A single lysine on the target meets three aspartates of the starting binder, and beside it runs a glycine-rich loop. The target is a jacalin-type lectin domain-containing protein from Phytophthora, and the binder is a nanobody. Every structure and outcome here comes from computation, with no affinity actually measured.

The target sequence: MQSRAIAFMCQALVTLALVAHNAVALENGVVLSEVFGGPHGDKYSDMELISPGQEVHSVTIRSNERIDGVGLDVTDPAGTKSTFYHGGGGGDSNTLTLGVNEHITGIEVHWGKYYGHTRVKYICFTTSAGNTLSGGSQTDSVGKDTAPEGYQLGGFVGYAGNELDSVGAIWTSIAPVRA

The starting nanobody: QVQLVESGGGSVQAGGSLRLSCAASGNTFLIQVMGWFRQAPGKEREGVAALKIRRGKTYYADSVKGRFTVSLDNAKNTVYLQMNSLKPEDTALYYCAADWIASVDFELRDKDFDYWGQGTQVTVSA

Computed backbone of the complex, before any changes:
Amino acid sequence: MQSRAIAFMCQALVTLALVAHNAVALENGVVLSEVFGGPHGDKYSDMELISPGQEVHSVTIRSNERIDGVGLDVTDPAGTKSTFYHGGGGGDSNTLTLGVNEHITGIEVHWGKYYGHTRVKYICFTTSAGNTLSGGSQTDSVGKDTAPEGYQLGGFVGYAGNELDSVGAIWTSIAPVRA
Amino acid sequence: QVQLVESGGGSVQAGGSLRLSCAASGNTFLIQVMGWFRQAPGKEREGVAALKIRRGKTYYADSVKGRFTVSLDNAKNTVYLQMNSLKPEDTALYYCAADWIASVDFELRDKDFDYWGQGTQVTVSA
């Protein structure tokens, strides 16, 4: 009788310990990709603006032969809407609106030199439904990253000015993380 | 918030060796690059060595190549600077630095690092 009650409490403690270790990893709810491109322009980051569990509505690329900027429209768990945009106002704007339960899970970035400065030349975003949005001109300098399972594109980091010098993905948990 | 704490500084005769350590704490998952800078009296702070966390690529100033080695203990979020064949001109206050951006076309520049330790003194006597 007494040993059965102790065994249940021991199982609960082991379960809580395993959840706590996993919860520490999940509590961050953020994974960074490599930052593709060069260190010119001004440093930018969405790290202080993202919220794990946020809803991502659309992604935007402004481009012609290169990438002028990237943007993301989000609503955080509290209902606050934001647009994260980096780069300049040049180029043509193209937006991919995400469907229900559709998440951006892949990024492919190409870079190249322009007057001695490394610039992002091409971006392709891939969604969980297999849809893509791309812009710019491909080069031989290629980087790719994929969201961890249960994660989506939630923001960007890198360098930018009137054009996008570099970009990295902030992968955020699709589910909210406990504070 | 990332905190960096250096250790291992001290005095040594020329030709000697020292190993500096820099332990990172706080939101260390944000760290993409860790590095070492130094400032001698009357001089500007200069980059010494750096290591990108993701793939372990290293960078060295020309003045220390072949003598200094940067390495990482990823499990402890600690970067090391092994300094061999020390010269009097290596005398400086050595700073650990870290940042959450390390572009693939990387340059070891003071202004690109947001997180800094308080520094540890290295003195090399002739």

Numbering is sequential along each chain and follows no antibody scheme. Each step mutates the best nanobody so far, called the parent.

We begin in CDR3, where Val104 lies against the target's Glu34, Phe36, Gly37 and Trp111 and forms backbone hydrogen bonds with Val35 and Gly37. Does Val104 to Arg gain or lose affinity? It is predicted to lose a great deal. No reliable bound arrangement emerges, perhaps because a long, charged side chain cannot fit this partly aromatic spot.

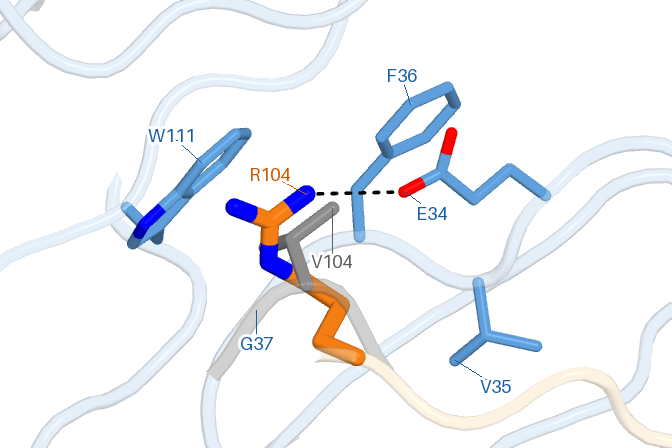
Val104 to Arg, with the old side chain gray, the new one orange, and target residues Glu34 through Gly37 and Trp111 blue. Throughout, dashed lines are the polar contacts of just the one model drawn; only those that persist from model to model count as bonds in the text.

The binder's Ser103 rests on the target's Val35 and Gly38, while Phe113 grazes target Lys43. Does Ser103 to Asp with Phe113 to Tyr help, hurt or do neither? It hurts predicted binding badly, leaving no trustworthy placement. A charge against that uncharged loop may be costly, but either mutation could be responsible.

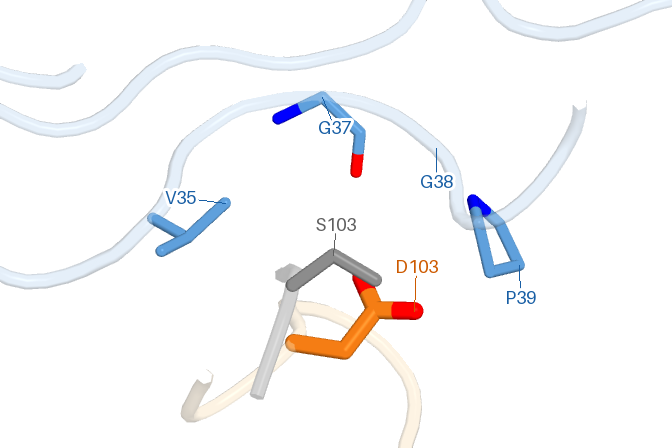
Ser103 to Asp beside target Val35, Gly37, Gly38 and Pro39.

In CDR1, Leu30 packs against the target's Met47. What does a change as simple as Leu30 to Ile do to affinity? It reduces it, in the prediction. Isoleucine only brushes Met47 and nearby Leu32, so branching close to the backbone may spoil the reach.

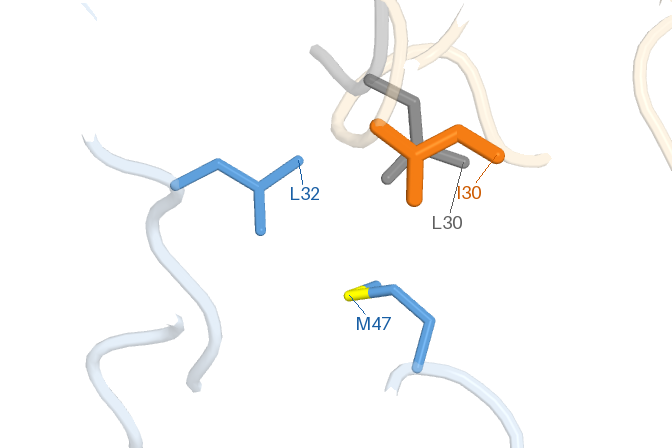
Leu30 to Ile near target Leu32 and Met47.

Arg54 of CDR2 hydrogen-bonds to the target's Leu32 backbone and leans on Glu34, while binder Ala102 skims target Val35. Is binding worse or better with Arg54 to Lys and Ala102 to Tyr? Far worse, as modelled. Neither newcomer makes firm contact, and binder Glu107 leaves target Pro39. A new salt bridge from binder Lys52 to Glu34 apparently cannot compensate.

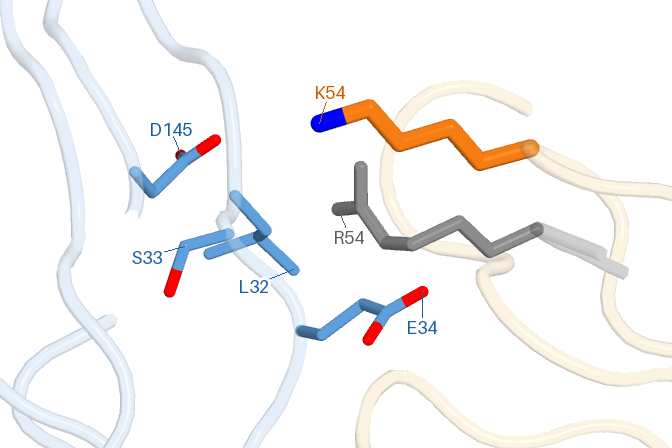
Arg54 to Lys with target Leu32, Ser33, Glu34 and Asp145.

Return to Val104, on the target's Phe36 and Trp111, and add Asp114, which salt-bridges target Lys43. Is binding lost with Val104 to Ala and Asp114 to Ser? Yes, predicted binding declines. Alanine still touches both rings but gives up target Glu34 and Gly37, and serine offers Lys43 only a hydrogen bond. Both thinner packing and the missing charge could contribute.

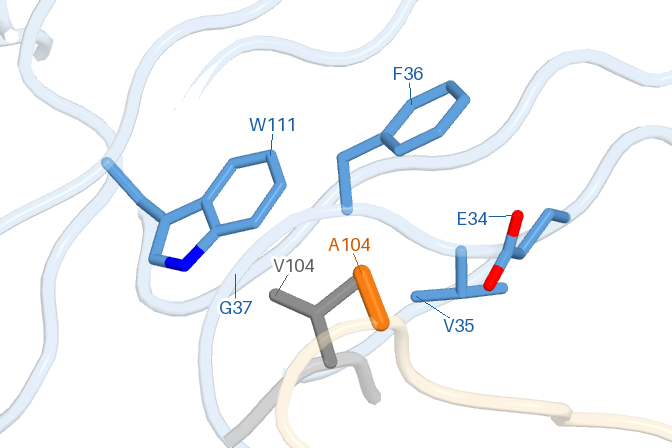
Val104 to Ala among target Glu34 through Gly37 and Trp111.

Now consider that salt bridge to target Lys43 alone. Does Asp114 to Asn gain or lose affinity against the parent? It loses computed affinity. Asparagine is nearly the same size yet hardly engages the lysine, which suggests that the negative charge matters.

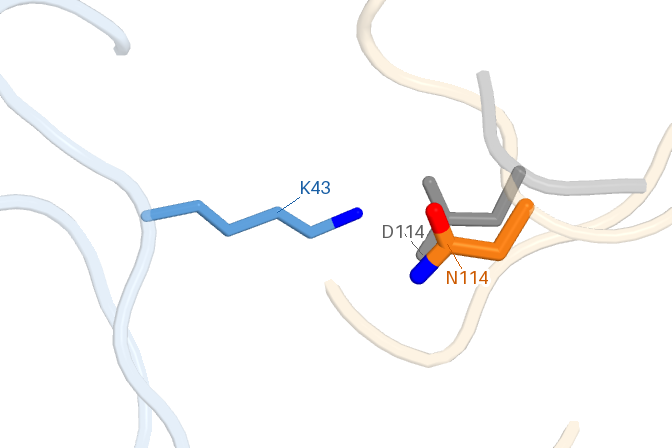
Asp114 to Asn facing target Lys43.

The binder's Asp105 salt-bridges the target's Lys113, hydrogen-bonds to Thr118 and the Gly37 backbone, and touches Gly38. How would you rate Asp105 to Glu: helpful, harmful or neutral? It helps predicted binding and becomes the parent. Glutamate keeps all three polar links, while packing on the two glycines diminishes. Its length may ease the geometry, but the contacts do not explain the gain.

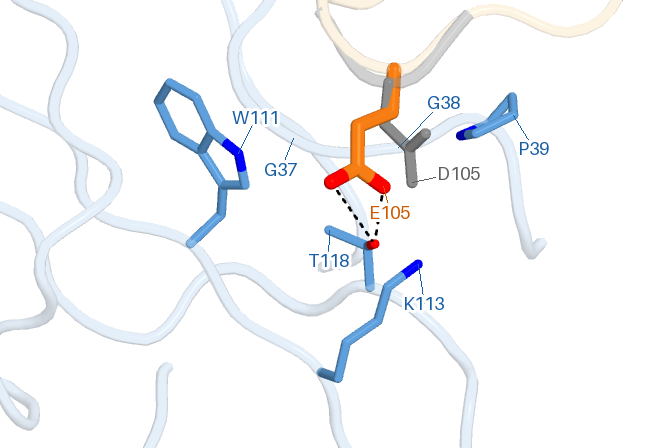
Asp105 to Glu near target Gly37, Trp111, Lys113 and Thr118.

Glu105 now holds those links, and Arg54 bonds to the backbone of target Leu32 and Ser33. What do Arg54 to Gln and Glu105 to His do to affinity? They are predicted to reduce it sharply. Glutamine makes only glancing contact, and histidine trades the three links for a hydrogen bond to target Trp111. Loosening two attachments together is a plausible cause.

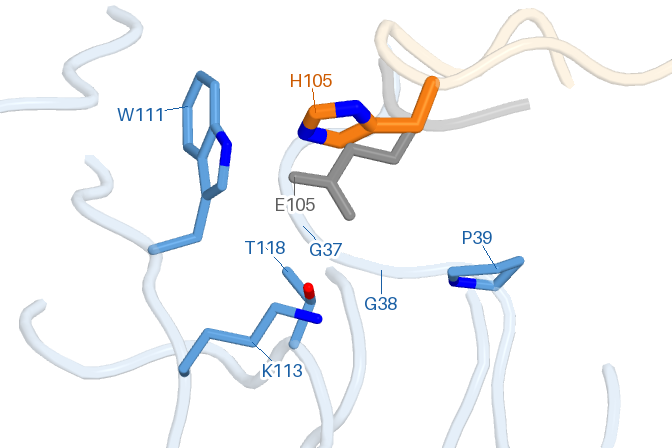
Glu105 to His with target Gly37, Trp111, Lys113 and Thr118.

The binder's Lys111 and Phe113 merely brush the target's Gly41 and Lys43, respectively. Is binding better or worse with Lys111 to Thr and Phe113 to Arg? Much worse, by prediction. Neither new residue holds a contact, and binder Arg54 loses its bond to target Ser33. Such faint original contacts explain little, though the old residues may support CDR3's shape.

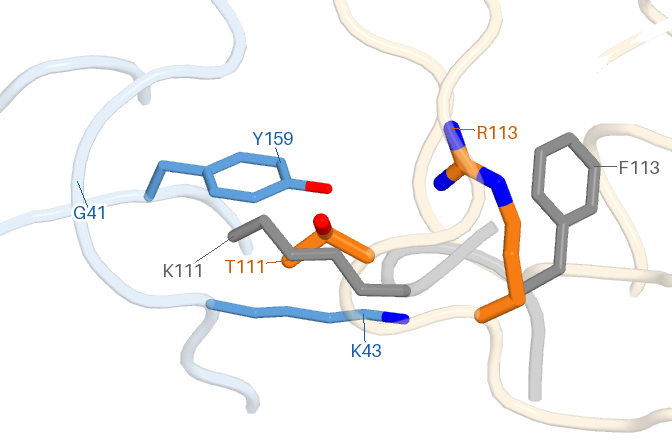
Lys111 to Thr and Phe113 to Arg near target Gly41, Lys43 and Tyr159.

Ser103 touches target Gly38, while Asp112 hydrogen-bonds to target Tyr159 and, through its backbone, Lys43. Is binding lost with Ser103 to Leu and Asp112 to Leu? No, predicted binding is gained, and both mutations carry forward. Both leucines settle on the target's Pro39, and Leu103 also reaches Val35. The binder's Lys52 and Arg54 gain salt bridges to target Glu34 and Asp145, respectively, and Ala102 gains a backbone bond to Val35. Covering nonpolar surface, together with these additions, probably outweighs the hydrogen bonds surrendered.

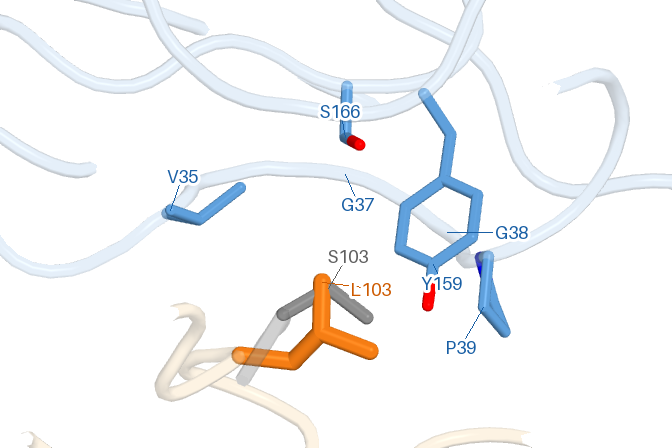
Ser103 to Leu beside target Val35, Gly38, Pro39 and Tyr159.

With Arg54 now on target Asp145 and Ala102 bonded to target Val35, does Arg54 to Lys plus Ala102 to Ser gain or lose affinity? Neither; modelled affinity is about conserved, and the parent stays. Lysine finds the target's Leu32 backbone, and serine keeps the Val35 bond. This casts suspicion on the tyrosine that accompanied Lys54 earlier, although the parent was different then.

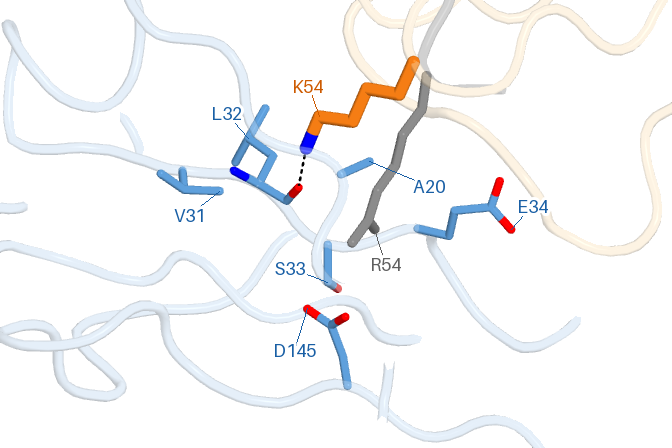
Arg54 to Lys near target Leu32, Ser33, Glu34 and Asp145.

Trp100 spreads over the target's Lys43, Tyr44, Ser45 and Val157, whereas binder Arg55 has no lasting partner. Do Arg55 to Gly and Trp100 to Ile help, hurt or make no difference? They help in the prediction, giving a new parent. Glycine makes no stable contact and isoleucine only light ones, but binder Phe29 gains target Val24 and Ala25, and Glu107 regains target Pro39. Removing bulk may let the loops settle, though neither mutation can be credited alone.

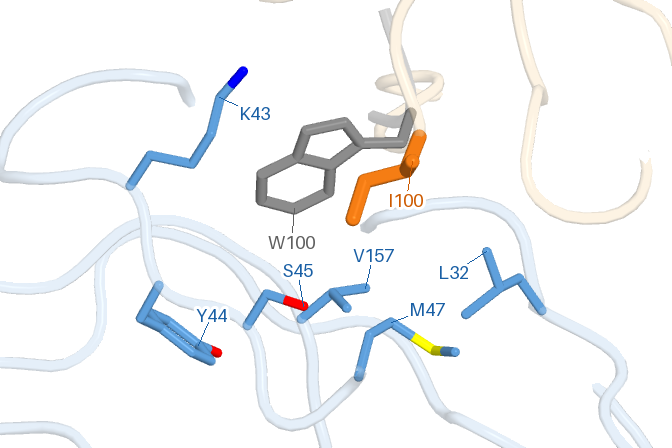
Trp100 to Ile among target Lys43, Tyr44, Ser45, Met47 and Val157.

Leu30 still lies against target Met47. What does Leu30 to Glu do to affinity? It leaves predicted affinity about where it was, so leucine stays. Glutamate also packs against Met47. Recalling isoleucine, we can infer that shape matters more here than being nonpolar.

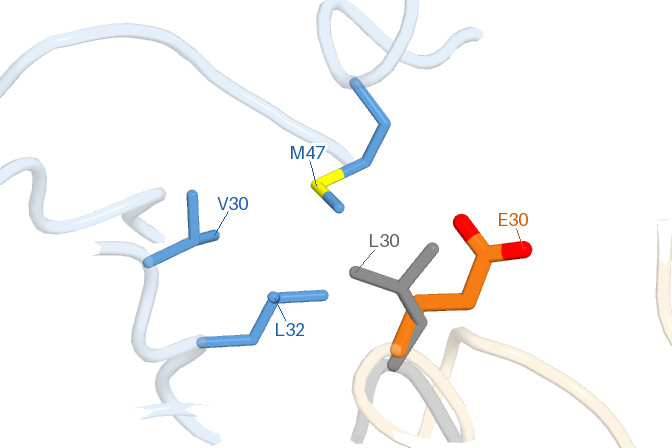
Leu30 to Glu beside target Val30, Leu32 and Met47.

Phe29 covers the target's helical Val24, Ala25 and Asn28, and Glu105 has by now moved to hydrogen-bond with target Trp111. Is binding worse or better with Phe29 to Val and Glu105 to Asn? Worse, as computed. Valine leaves the helix for target Met47, and asparagine scarcely reaches Trp111. Both replacements may be too short.

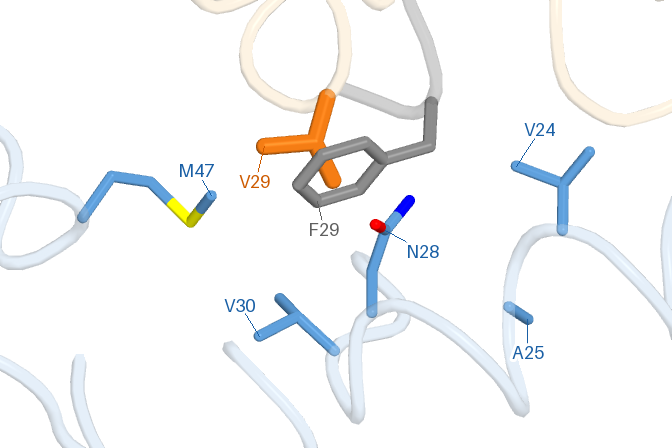
Phe29 to Val with target Val24, Ala25, Asn28 and Met47.

Glu107 and Leu112 both touch the target's Pro39, and Leu112 in this parent also meets target Tyr159 and Lys43. Is binding lost with Glu107 to Ile and Leu112 to Phe? Yes, predicted binding falls steeply. Isoleucine holds nothing, phenylalanine keeps only Pro39, and the nanobody shifts, taking its Phe29 off the helix. The larger ring may not fit, but its effect is not isolated.

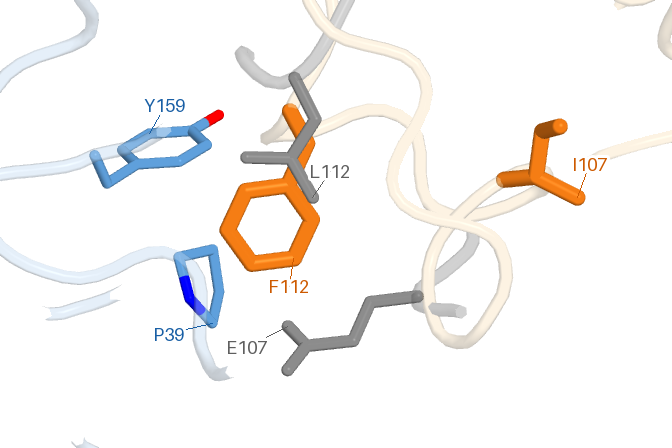
Glu107 to Ile and Leu112 to Phe near target Pro39 and Tyr159.

Leu30 sits on target Met47, and Leu103 on target Val35 and Pro39. How would you rate Leu30 to Met with Leu103 to Lys? The pair hurts modelled binding. Both positions keep their partners, but binder Glu107 and Leu112 lose Pro39. Since position 30 accepts glutamate, the charge at 103 on a nonpolar patch seems the likelier cause.

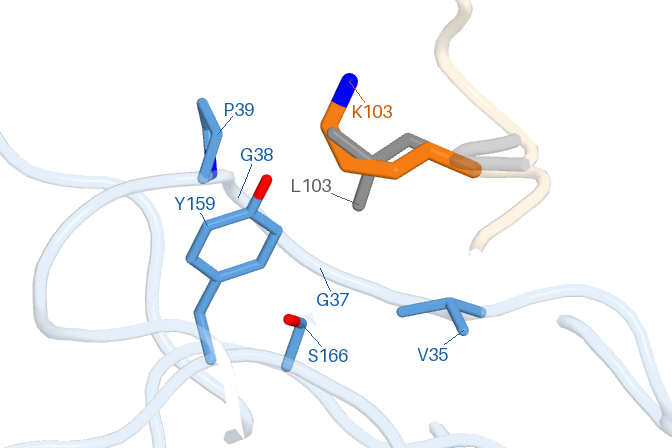
Leu103 to Lys beside target Val35, Gly38, Pro39 and Tyr159.

Ile101 nestles among the target's Val35, Lys43, Gly158 and Tyr159, and Ala102 pairs backbones with Val35. What do Ile101 to Thr and Ala102 to Lys do to affinity? They greatly reduce the expected affinity. Threonine hydrogen-bonds to Lys43 but loses Gly158 and Tyr159, the new lysine reaches target Leu32 and Glu34, and the nanobody changes position. The added polar contacts seem a poor exchange for the original fit.

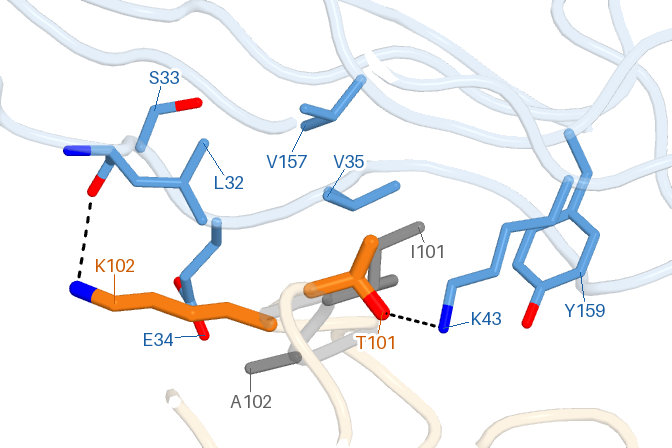
Ile101 to Thr and Ala102 to Lys with target Leu32, Glu34, Val35, Lys43 and Tyr159.

Ala102 has its backbone bond to target Val35, and Glu105 its hydrogen bond to target Trp111. Does Ala102 to Trp with Glu105 to Tyr gain or lose affinity? It is predicted to lose heavily. The new tryptophan keeps the backbone bond and touches target Glu34, but tyrosine gives up Trp111, and binder Arg54 lets go of target Leu32 and Asp145. Crowding and the lost glutamate could each play a part.

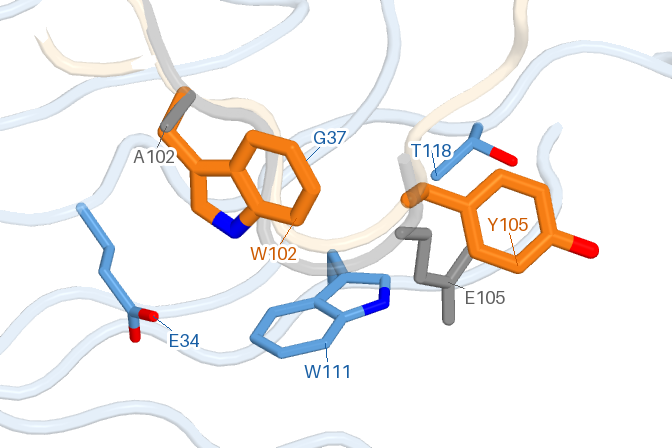
Ala102 to Trp and Glu105 to Tyr near target Glu34, Gly37, Trp111 and Thr118.

The best design carries Arg55 to Gly, Trp100 to Ile, Ser103 to Leu, Asp105 to Glu and Asp112 to Leu, and its predicted binding is far better than that of the start.

Its sequence: QVQLVESGGGSVQAGGSLRLSCAASGNTFLIQVMGWFRQAPGKEREGVAALKIRGGKTYYADSVKGRFTVSLDNAKNTVYLQMNSLKPEDTALYYCAADIIALVEFELRDKLFDYWGQGTQVTVSA

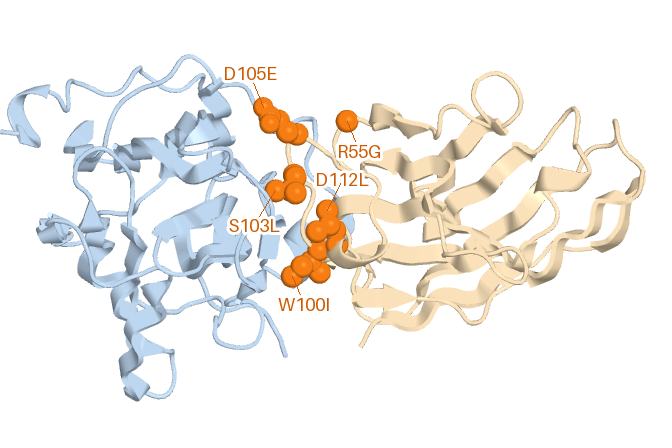
The whole final complex, with the target pale blue, the binder pale orange and the side chains that differ from the start as orange spheres.

So what does this target want from a binder? The predictions favor a CDR3 that pairs its backbone with target Val35 and presents medium-sized nonpolar side chains: Ile101 toward the target's Tyr159, Val104 toward its Phe36 and Trp111, and Leu103 and Leu112 around its Pro39. They favor acidic partners for target Lys43, supplied by Asp114 and the untested Asp99, and glutamate at binder position 105. At the edges, Phe29 covers the target's helix, leucine or glutamate at 30 meets its Met47, and Lys52 and Arg54 pair with its Glu34 and Asp145.

In the binder, the predictions disfavor arginine at 104, isoleucine at 30 and a neutral residue at 114. Less certainly, because these mutations come in pairs, they disfavor large side chains at 102, charge at 103, a polar residue at 101, a ring at 112, and replacing Phe29 or Phe113.